Researcher: The target is an antibiotic biosynthesis monooxygenase from Protofrankia: MSASSTFRIVLTQQITPGREREFEETWLQVAPDAAKQPGNLGAWLVRSTDDPSTYYIFGEWANEQAYQEFQRNPEHLEHRKRLHALRTSFSAAAGTVVAHLPGVDARTYAEQAG

The starting nanobody, numbered sequentially along its chain, is: EVQLVESGGGLVQPGGSLRLSCTTSTSGFIEDEIGWYRQAPGKQRELVASIFDDGDADYADSMKGRFTISRDNARNTVFLEMNNLTTEDTAVYYCNAEVQLKRTLLEMYWGQGTQVTVSS

In silico complex, binder last:
Amino acid sequence: MSASSTFRIVLTQQITPGREREFEETWLQVAPDAAKQPGNLGAWLVRSTDDPSTYYIFGEWANEQAYQEFQRNPEHLEHRKRLHALRTSFSAAAGTVVAHLPGVDARTYAEQAG
Amino acid sequence: EVQLVESGGGLVQPGGSLRLSCTTSTSGFIEDEIGWYRQAPGKQRELVASIFDDGDADYADSMKGRFTISRDNARNTVFLEMNNLTTEDTAVYYCNAEVQLKRTLLEMYWGQGTQVTVSS
Repeated sequence: MSASSTFRIVLTQQITPGREREFEETWLQVAPDAAKQPGNLGAWLVRSTDDPSTYYIFGEWANEQAYQEFQRNPEHLEHRKRLHALRTSFSAAAGTVVAHLPGVDARTYAEQAG
Repeated sequence: EVQLVESGGGLVQPGGSLRLSCTTSTSGFIEDEIGWYRQAPGKQRELVASIFDDGDADYADSMKGRFTISRDNARNTVFLEMNNLTTEDTAVYYCNAEVQLKRTLLEMYWGQGTQVTVSS
């Protein structure tokens, strides 16, 4: 059986200094709508350890088509504009999963974060 | 390297009009959306209007009917025509562009802004 490779996006952005908490709160407010989209497998909002104004978003999708349909969704486009208002820079890149190696402890930490 | 340059701001009386311009230095081959945002003193930056490469436009609810966004792709320029201005429209207006540099690589850019002041 041939299956589509799962798809990943990586967003890198700089947030206007002093507005980092507002960005985090806004993202948490809008991200659940993305999570309900067909083919969404989850996302992480990650703050850079070296630069408090730099954030990464890692998004997981079942395939590229699901991501493309999300990108055209009018509600998502509206949410993106709200987030851009807090960003001084933004880059989005994407790829397909070639391999995944599950860690021995992954389930334990996921249950604890729960 | 993408640069955005805004112009056309200035001082205008209430009820007046202004036309803002945003000129980009991109190649323009794969760019999705160019928008105008504004930031009034003490307030957050907010969307005013945006326009896609096919001309489809979106407006914040409070701007409908007063503002018109348009683009001239041959000149790499996006315009914002603002009519019936009030003192609440006083703000710095910023151009924002999302440029698709490769099939799945997208980057966003801001201009430096142009001041609009509505005062009698």

How does it sit?

Modeller: All structures and outcomes here are computed predictions, unchecked by experiment. The binder's CDR3 loop pairs backbones with a target strand at Phe90 and Ala92. Binder Met108 nestles against target His84, Arg87, Ser89 and Phe90, while binder Arg103 forms a salt bridge with target Glu64. Acidic binder residues meet Arg80 and Lys81 on a target helix.

Researcher: Would mutating the binder's aspartate 56, glutamate 98 and leucine 106 to tyrosine raise or lower binding?

Modeller: Raise it, the predictions say, so this becomes the parent sequence. Binder position 98 trades polar bonds for packing against target Arg80, His84 and Phe90. Binder Asp32 now pairs with that arginine, although Glu33 and Ser50 lose polar bonds to target Lys81. The other tyrosines add no steady contacts, making Tyr98 a plausible but unproven cause.

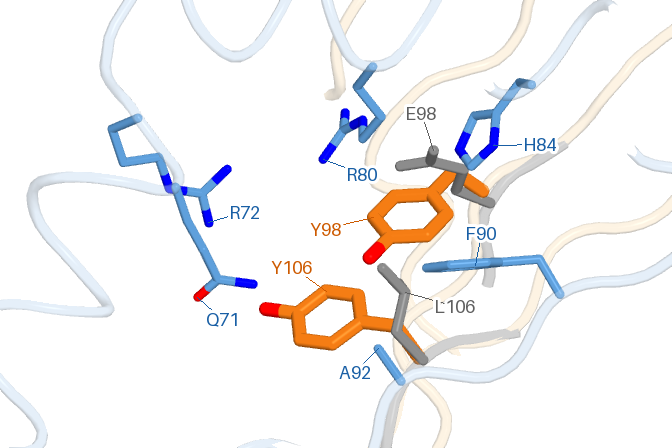
Glutamate 98 and leucine 106 to tyrosine near target Arg80, His84, Phe90 and Ala92, with old side chains gray, new orange and target blue. Throughout, dashed lines are the polar contacts of just the one model drawn; a bond that most other predictions lack is treated as absent in the text.

Researcher: Should I prioritize aspartate 32 to leucine with arginine 103 to isoleucine?

Modeller: No, predicted binding falls sharply, and no reliable pose emerges. These hydrophobic replacements cannot keep the salt bridges to target Arg80 and Glu64.

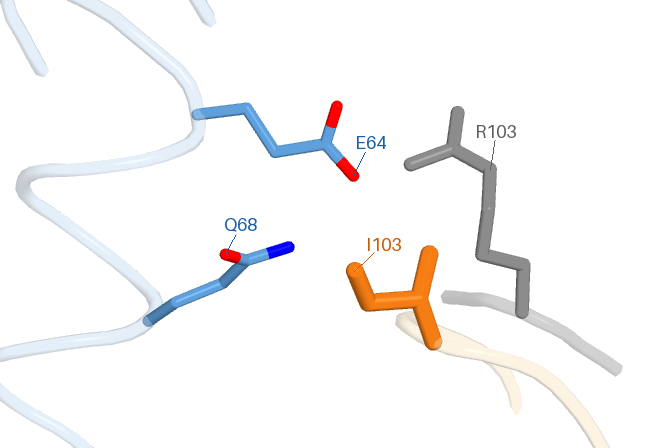
Arginine 103 to isoleucine near target Glu64 and Gln68.

Researcher: Is serine 50 to arginine, arginine 103 to isoleucine and leucine 105 to serine a downgrade?

Modeller: Yes, a large predicted downgrade. With the pose uncertain, I can only infer causes: losing the bridge to target Glu64, reducing packing on Ala93, or placing positive charge beside Lys81.

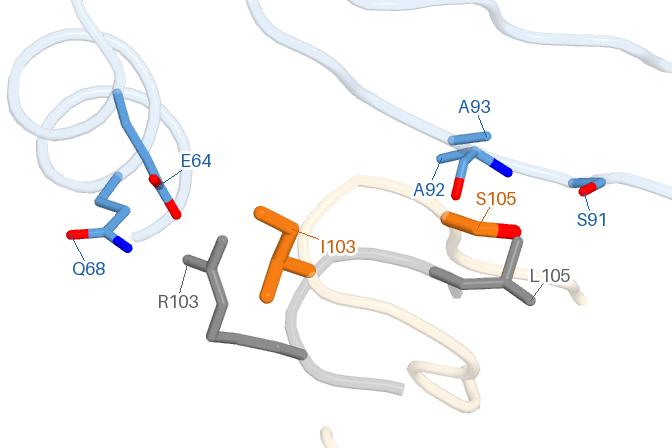
Arginine 103 to isoleucine and leucine 105 to serine, overlaid on the parent pose near target Glu64 and Ala93.

Researcher: Would aspartate 58 to serine, with arginine 103 and leucine 105 to phenylalanine, raise or lower binding?

Modeller: Lower it greatly, in the prediction, leaving no dependable pose. Aromatic bulk apparently cannot compensate for removing the charges paired with target Lys81 and Glu64.

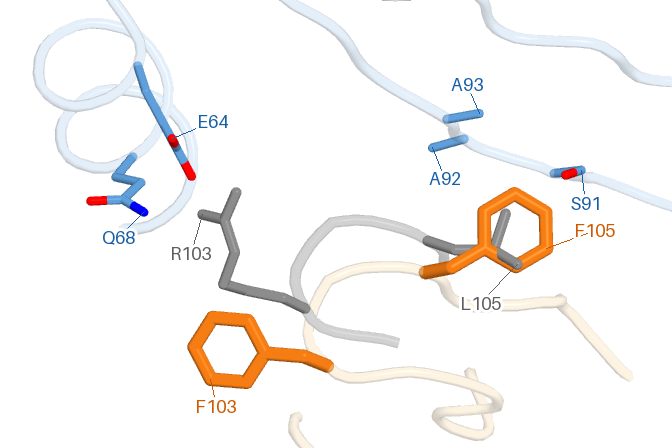
Arginine 103 and leucine 105 to phenylalanine, overlaid on the parent pose near target Glu64 and Ala93.

Researcher: Does aspartate 32 to histidine, leucine 105 to isoleucine and methionine 108 to alanine deserve priority?

Modeller: No, expected binding drops steeply and placement becomes uncertain. Alanine is probably too short to fill methionine's space, and target Arg80 loses an acidic partner.

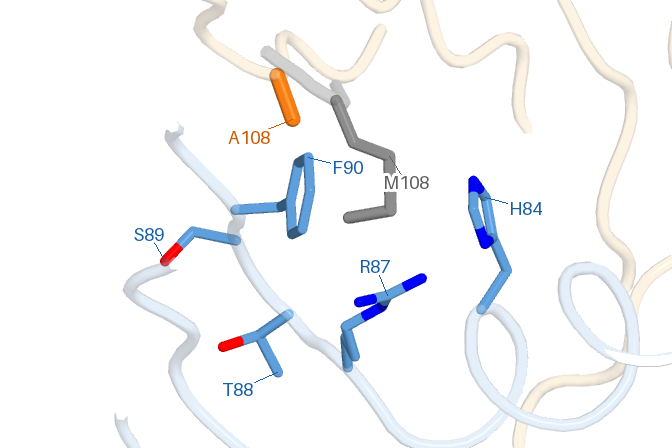
Methionine 108 to alanine near target His84 and Phe90.

Researcher: Is phenylalanine 52 to arginine with methionine 108 to glutamate a step down?

Modeller: Yes, a long way down in predicted binding, without a settled pose. Both mutations put charges where nonpolar side chains lay against the target, at Leu77 and around Phe90.

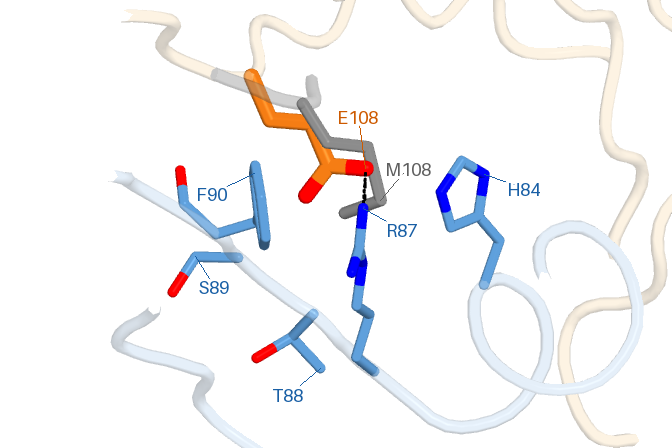
Methionine 108 to glutamate near target His84 and Phe90.

Researcher: Which way does binding move with arginine 103 and threonine 104 to tyrosine, plus tyrosine 106 to threonine?

Modeller: Far lower, as modelled, with no trustworthy pose. Binder Thr104 only grazes the target and Tyr106 bonds through its backbone, so I suspect the lost bridge to target Glu64.

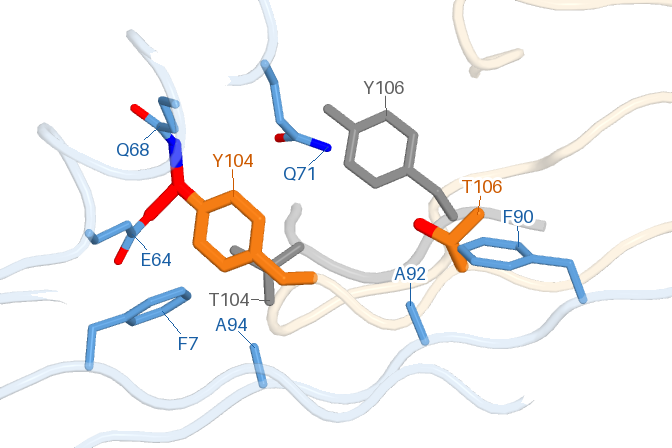
Threonine 104 to tyrosine and tyrosine 106 to threonine near target Glu64 and Ala92.

Researcher: Should I prioritize phenylalanine 52 to proline, threonine 104 to serine and methionine 108 to phenylalanine?

Modeller: No, computed binding is much weaker and the pose unresolved. A rigid ring may not fit where flexible methionine does, or proline may distort CDR2 beside target Leu77.

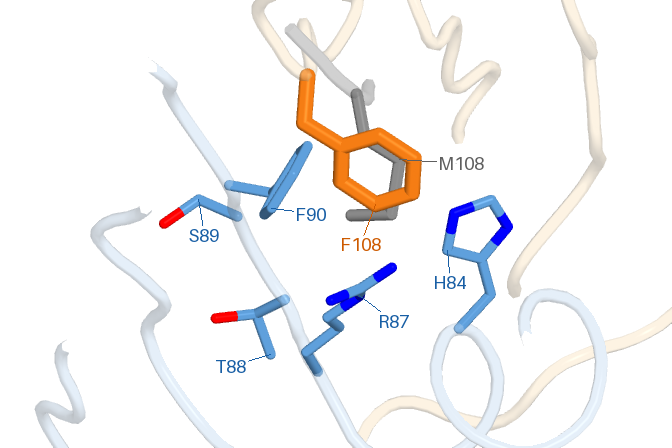
Methionine 108 to phenylalanine near target His84 and Phe90.

Researcher: Would tyrosine 106 to histidine with methionine 108 to glutamate be a downgrade?

Modeller: Yes, a severe one is predicted, with no clear placement. Histidine could keep the backbone bond to target Ala92, so burying glutamate's charge seems the likelier problem.

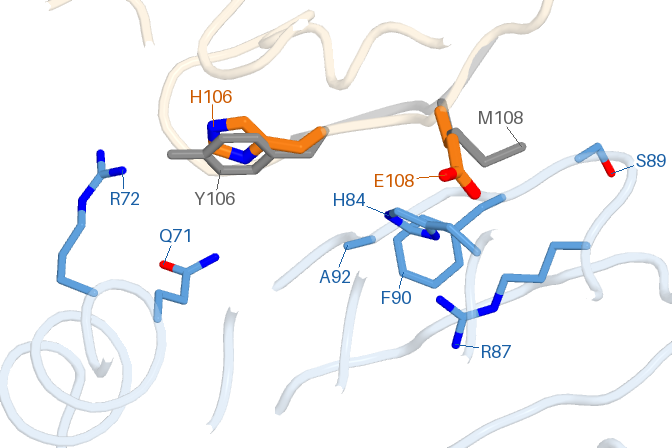
Tyrosine 106 to histidine and methionine 108 to glutamate, overlaid on the parent pose near target Phe90 and Ala92.

Researcher: Do phenylalanine 52 and aspartate 58 to tyrosine, with tyrosine 106 to asparagine, raise or lower binding?

Modeller: They lower predicted binding greatly. The bridge from binder Asp58 to target Lys81 goes, and the tyrosines might crowd the helix, but without a reliable pose the cause is unclear.

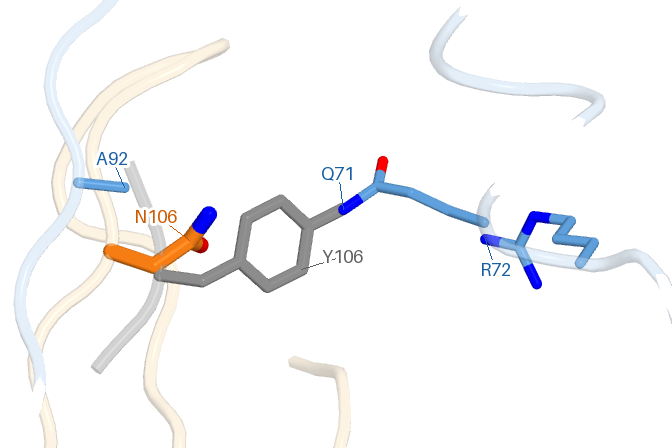
Tyrosine 106 to asparagine near target Gln71, Arg72 and Ala92.

Researcher: Is mutating arginine 103 and glutamate 107 to leucine worth prioritizing?

Modeller: No, expected binding falls heavily and the pose is doubtful. Leucine cannot pair with target Glu64, and packing on target Ser91 may also suffer.

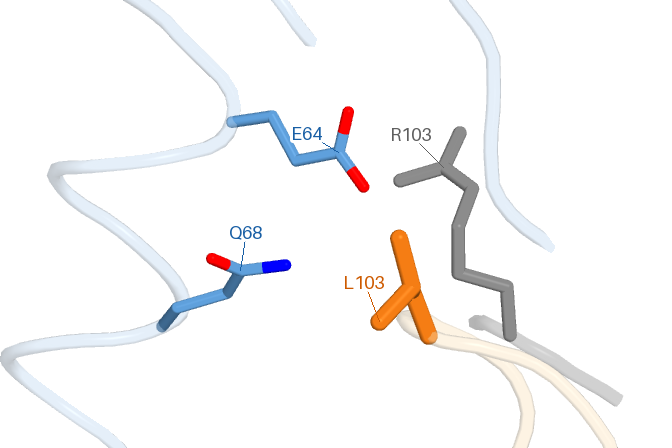
Arginine 103 to leucine near target Glu64 and Gln68.

Researcher: Is aspartate 32 to glutamate, glutamate 107 to arginine and methionine 108 to glutamate a downgrade?

Modeller: Yes, a major predicted one, with placement unresolved. The charge facing target Arg80 survives, which points toward the charge reversal beside target Ser91 or the lost methionine packing.

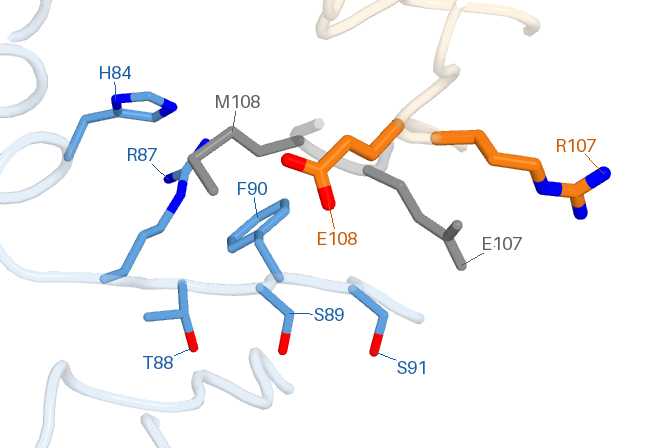
Glutamate 107 to arginine and methionine 108 to glutamate near target Phe90 and Ser91.

Researcher: Would glutamate 33 to aspartate, phenylalanine 52 to threonine and aspartate 58 to methionine raise or lower binding?

Modeller: Raise it, as modelled, and all three join the parent sequence. Binder Asp33 bridges to target Lys81 as well as Arg80, while Thr52 only brushes target Leu77. Binder Met58 gives up a bridge to target Lys81 but packs against Glu78, possibly relieving repulsion between acids. This trial cannot separate those effects.

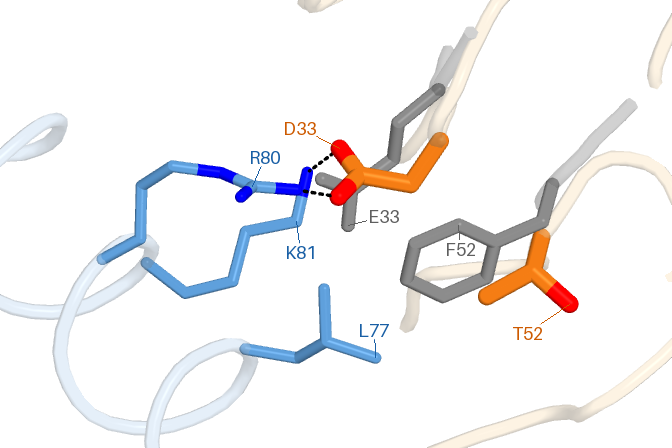
Glutamate 33 to aspartate and phenylalanine 52 to threonine near target Leu77, Arg80 and Lys81.

Researcher: Should I prioritize aspartate 33 to glutamate with methionine 108 to glutamate?

Modeller: No, predicted binding plunges and no convincing pose remains. Earlier parent sequences accommodate Glu33, which implicates the charge replacing methionine against target Phe90.

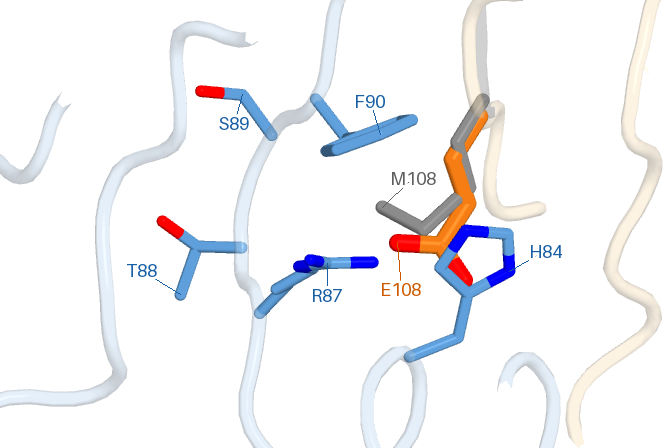
Methionine 108 to glutamate, overlaid on the parent pose near target His84 and Phe90.

Researcher: Is mutating isoleucine 34 and alanine 57 to threonine a downgrade?

Modeller: No, a predicted upgrade, and both enter the parent sequence. Neither position steadily touches the target before or after, so their contacts do not explain it.

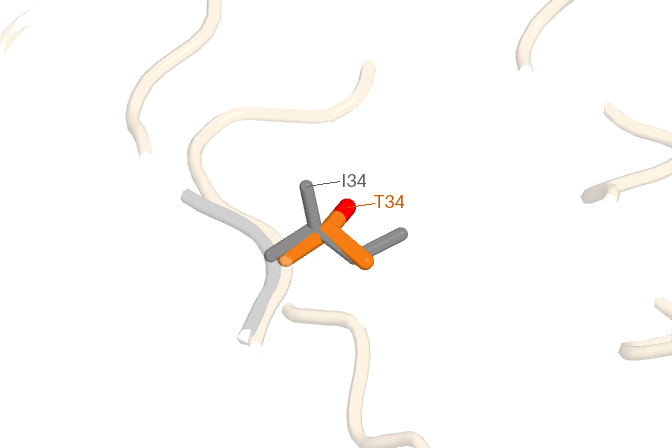
Isoleucine 34 to threonine, with no target residue close enough to draw.

Researcher: Would aspartate 33 to glutamate, methionine 58 to aspartate and tyrosine 106 to phenylalanine raise or lower binding?

Modeller: Neither; expected binding is about the same, so the parent sequence stays. Binder Glu33 keeps both salt bridges, Asp58 regains target Lys81 while sitting near the like-charged Glu78, and binder Phe106 keeps the backbone bond. Apparently neither Asp33 nor Met58 is essential.

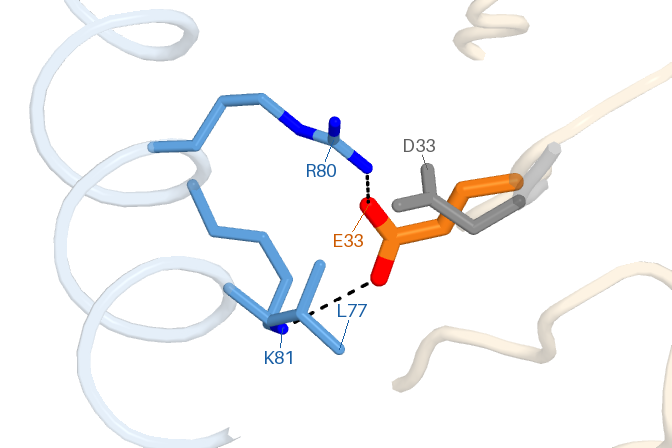
Aspartate 33 to glutamate near target Arg80 and Lys81.

Researcher: Does tyrosine 56 to methionine, threonine 104 to asparagine and methionine 108 to lysine merit priority?

Modeller: No, computed binding is far weaker, with an uncertain pose. Lysine brings positive charge near target Arg87. Binder Tyr56 now rests against target Leu77 in the parent, so losing its ring may also matter.

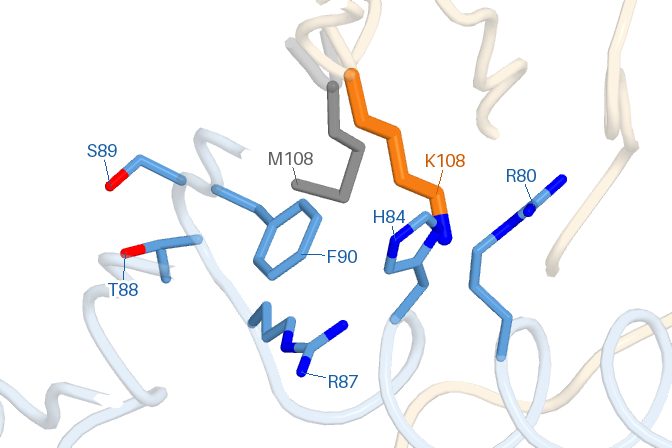
Methionine 108 to lysine, overlaid on the parent pose near target His84, Arg87 and Phe90.

Researcher: Is aspartate 33 to glutamate, threonine 104 to isoleucine and methionine 108 to threonine a downgrade?

Modeller: Yes, a steep predicted one, lacking a dependable pose. Short, branched threonine probably cannot reproduce methionine's packing, though the isoleucine may contribute.

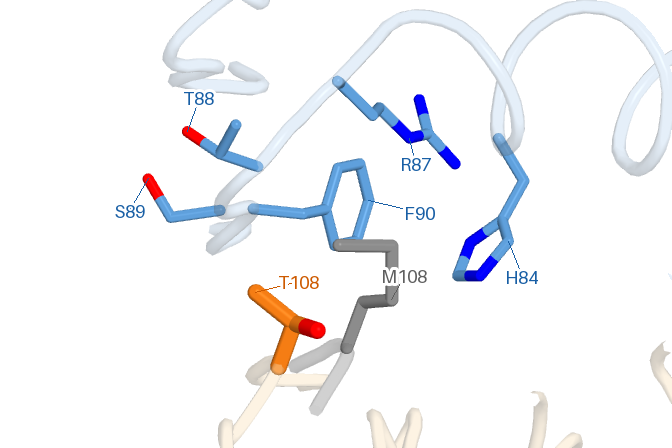
Methionine 108 to threonine near target His84 and Phe90.

Researcher: Which design is best overall?

Modeller: The one carrying Asp33, Thr34, Thr52, Tyr56, Thr57, Met58, Tyr98 and Tyr106, with a confidently modelled interface and far better predicted binding than the start: EVQLVESGGGLVQPGGSLRLSCTTSTSGFIEDDTGWYRQAPGKQRELVASITDDGYTMYADSMKGRFTISRDNARNTVFLEMNNLTTEDTAVYYCNAYVQLKRTLYEMYWGQGTQVTVSS

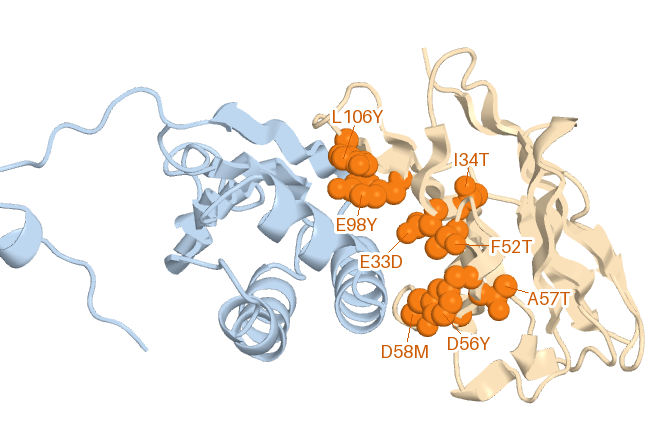
The final complex, target pale blue and binder pale orange, with mutated side chains as orange spheres.

Researcher: What does this target want from a binder?

Modeller: Along the target strand, the predictions favor backbone pairing from binder positions 106 and 108, with leucine, tyrosine or phenylalanine accommodated at 106. They favor flexible, nonpolar Met108 against target His84 and Phe90, Leu105 against target Ala93, and positive Arg103 opposite target Glu64.

Along the helix, they favor acids at binder 32 and 33 facing the target's Arg80 and Lys81 patch, aromatic Tyr98 against target Arg80 and His84, and packing on target Leu77.

They argue against making Met108 charged, shorter or aromatic, and against removing Arg103's charge. Every trial replacing either fares far worse, though always alongside other mutations, so their individual importance remains an inference.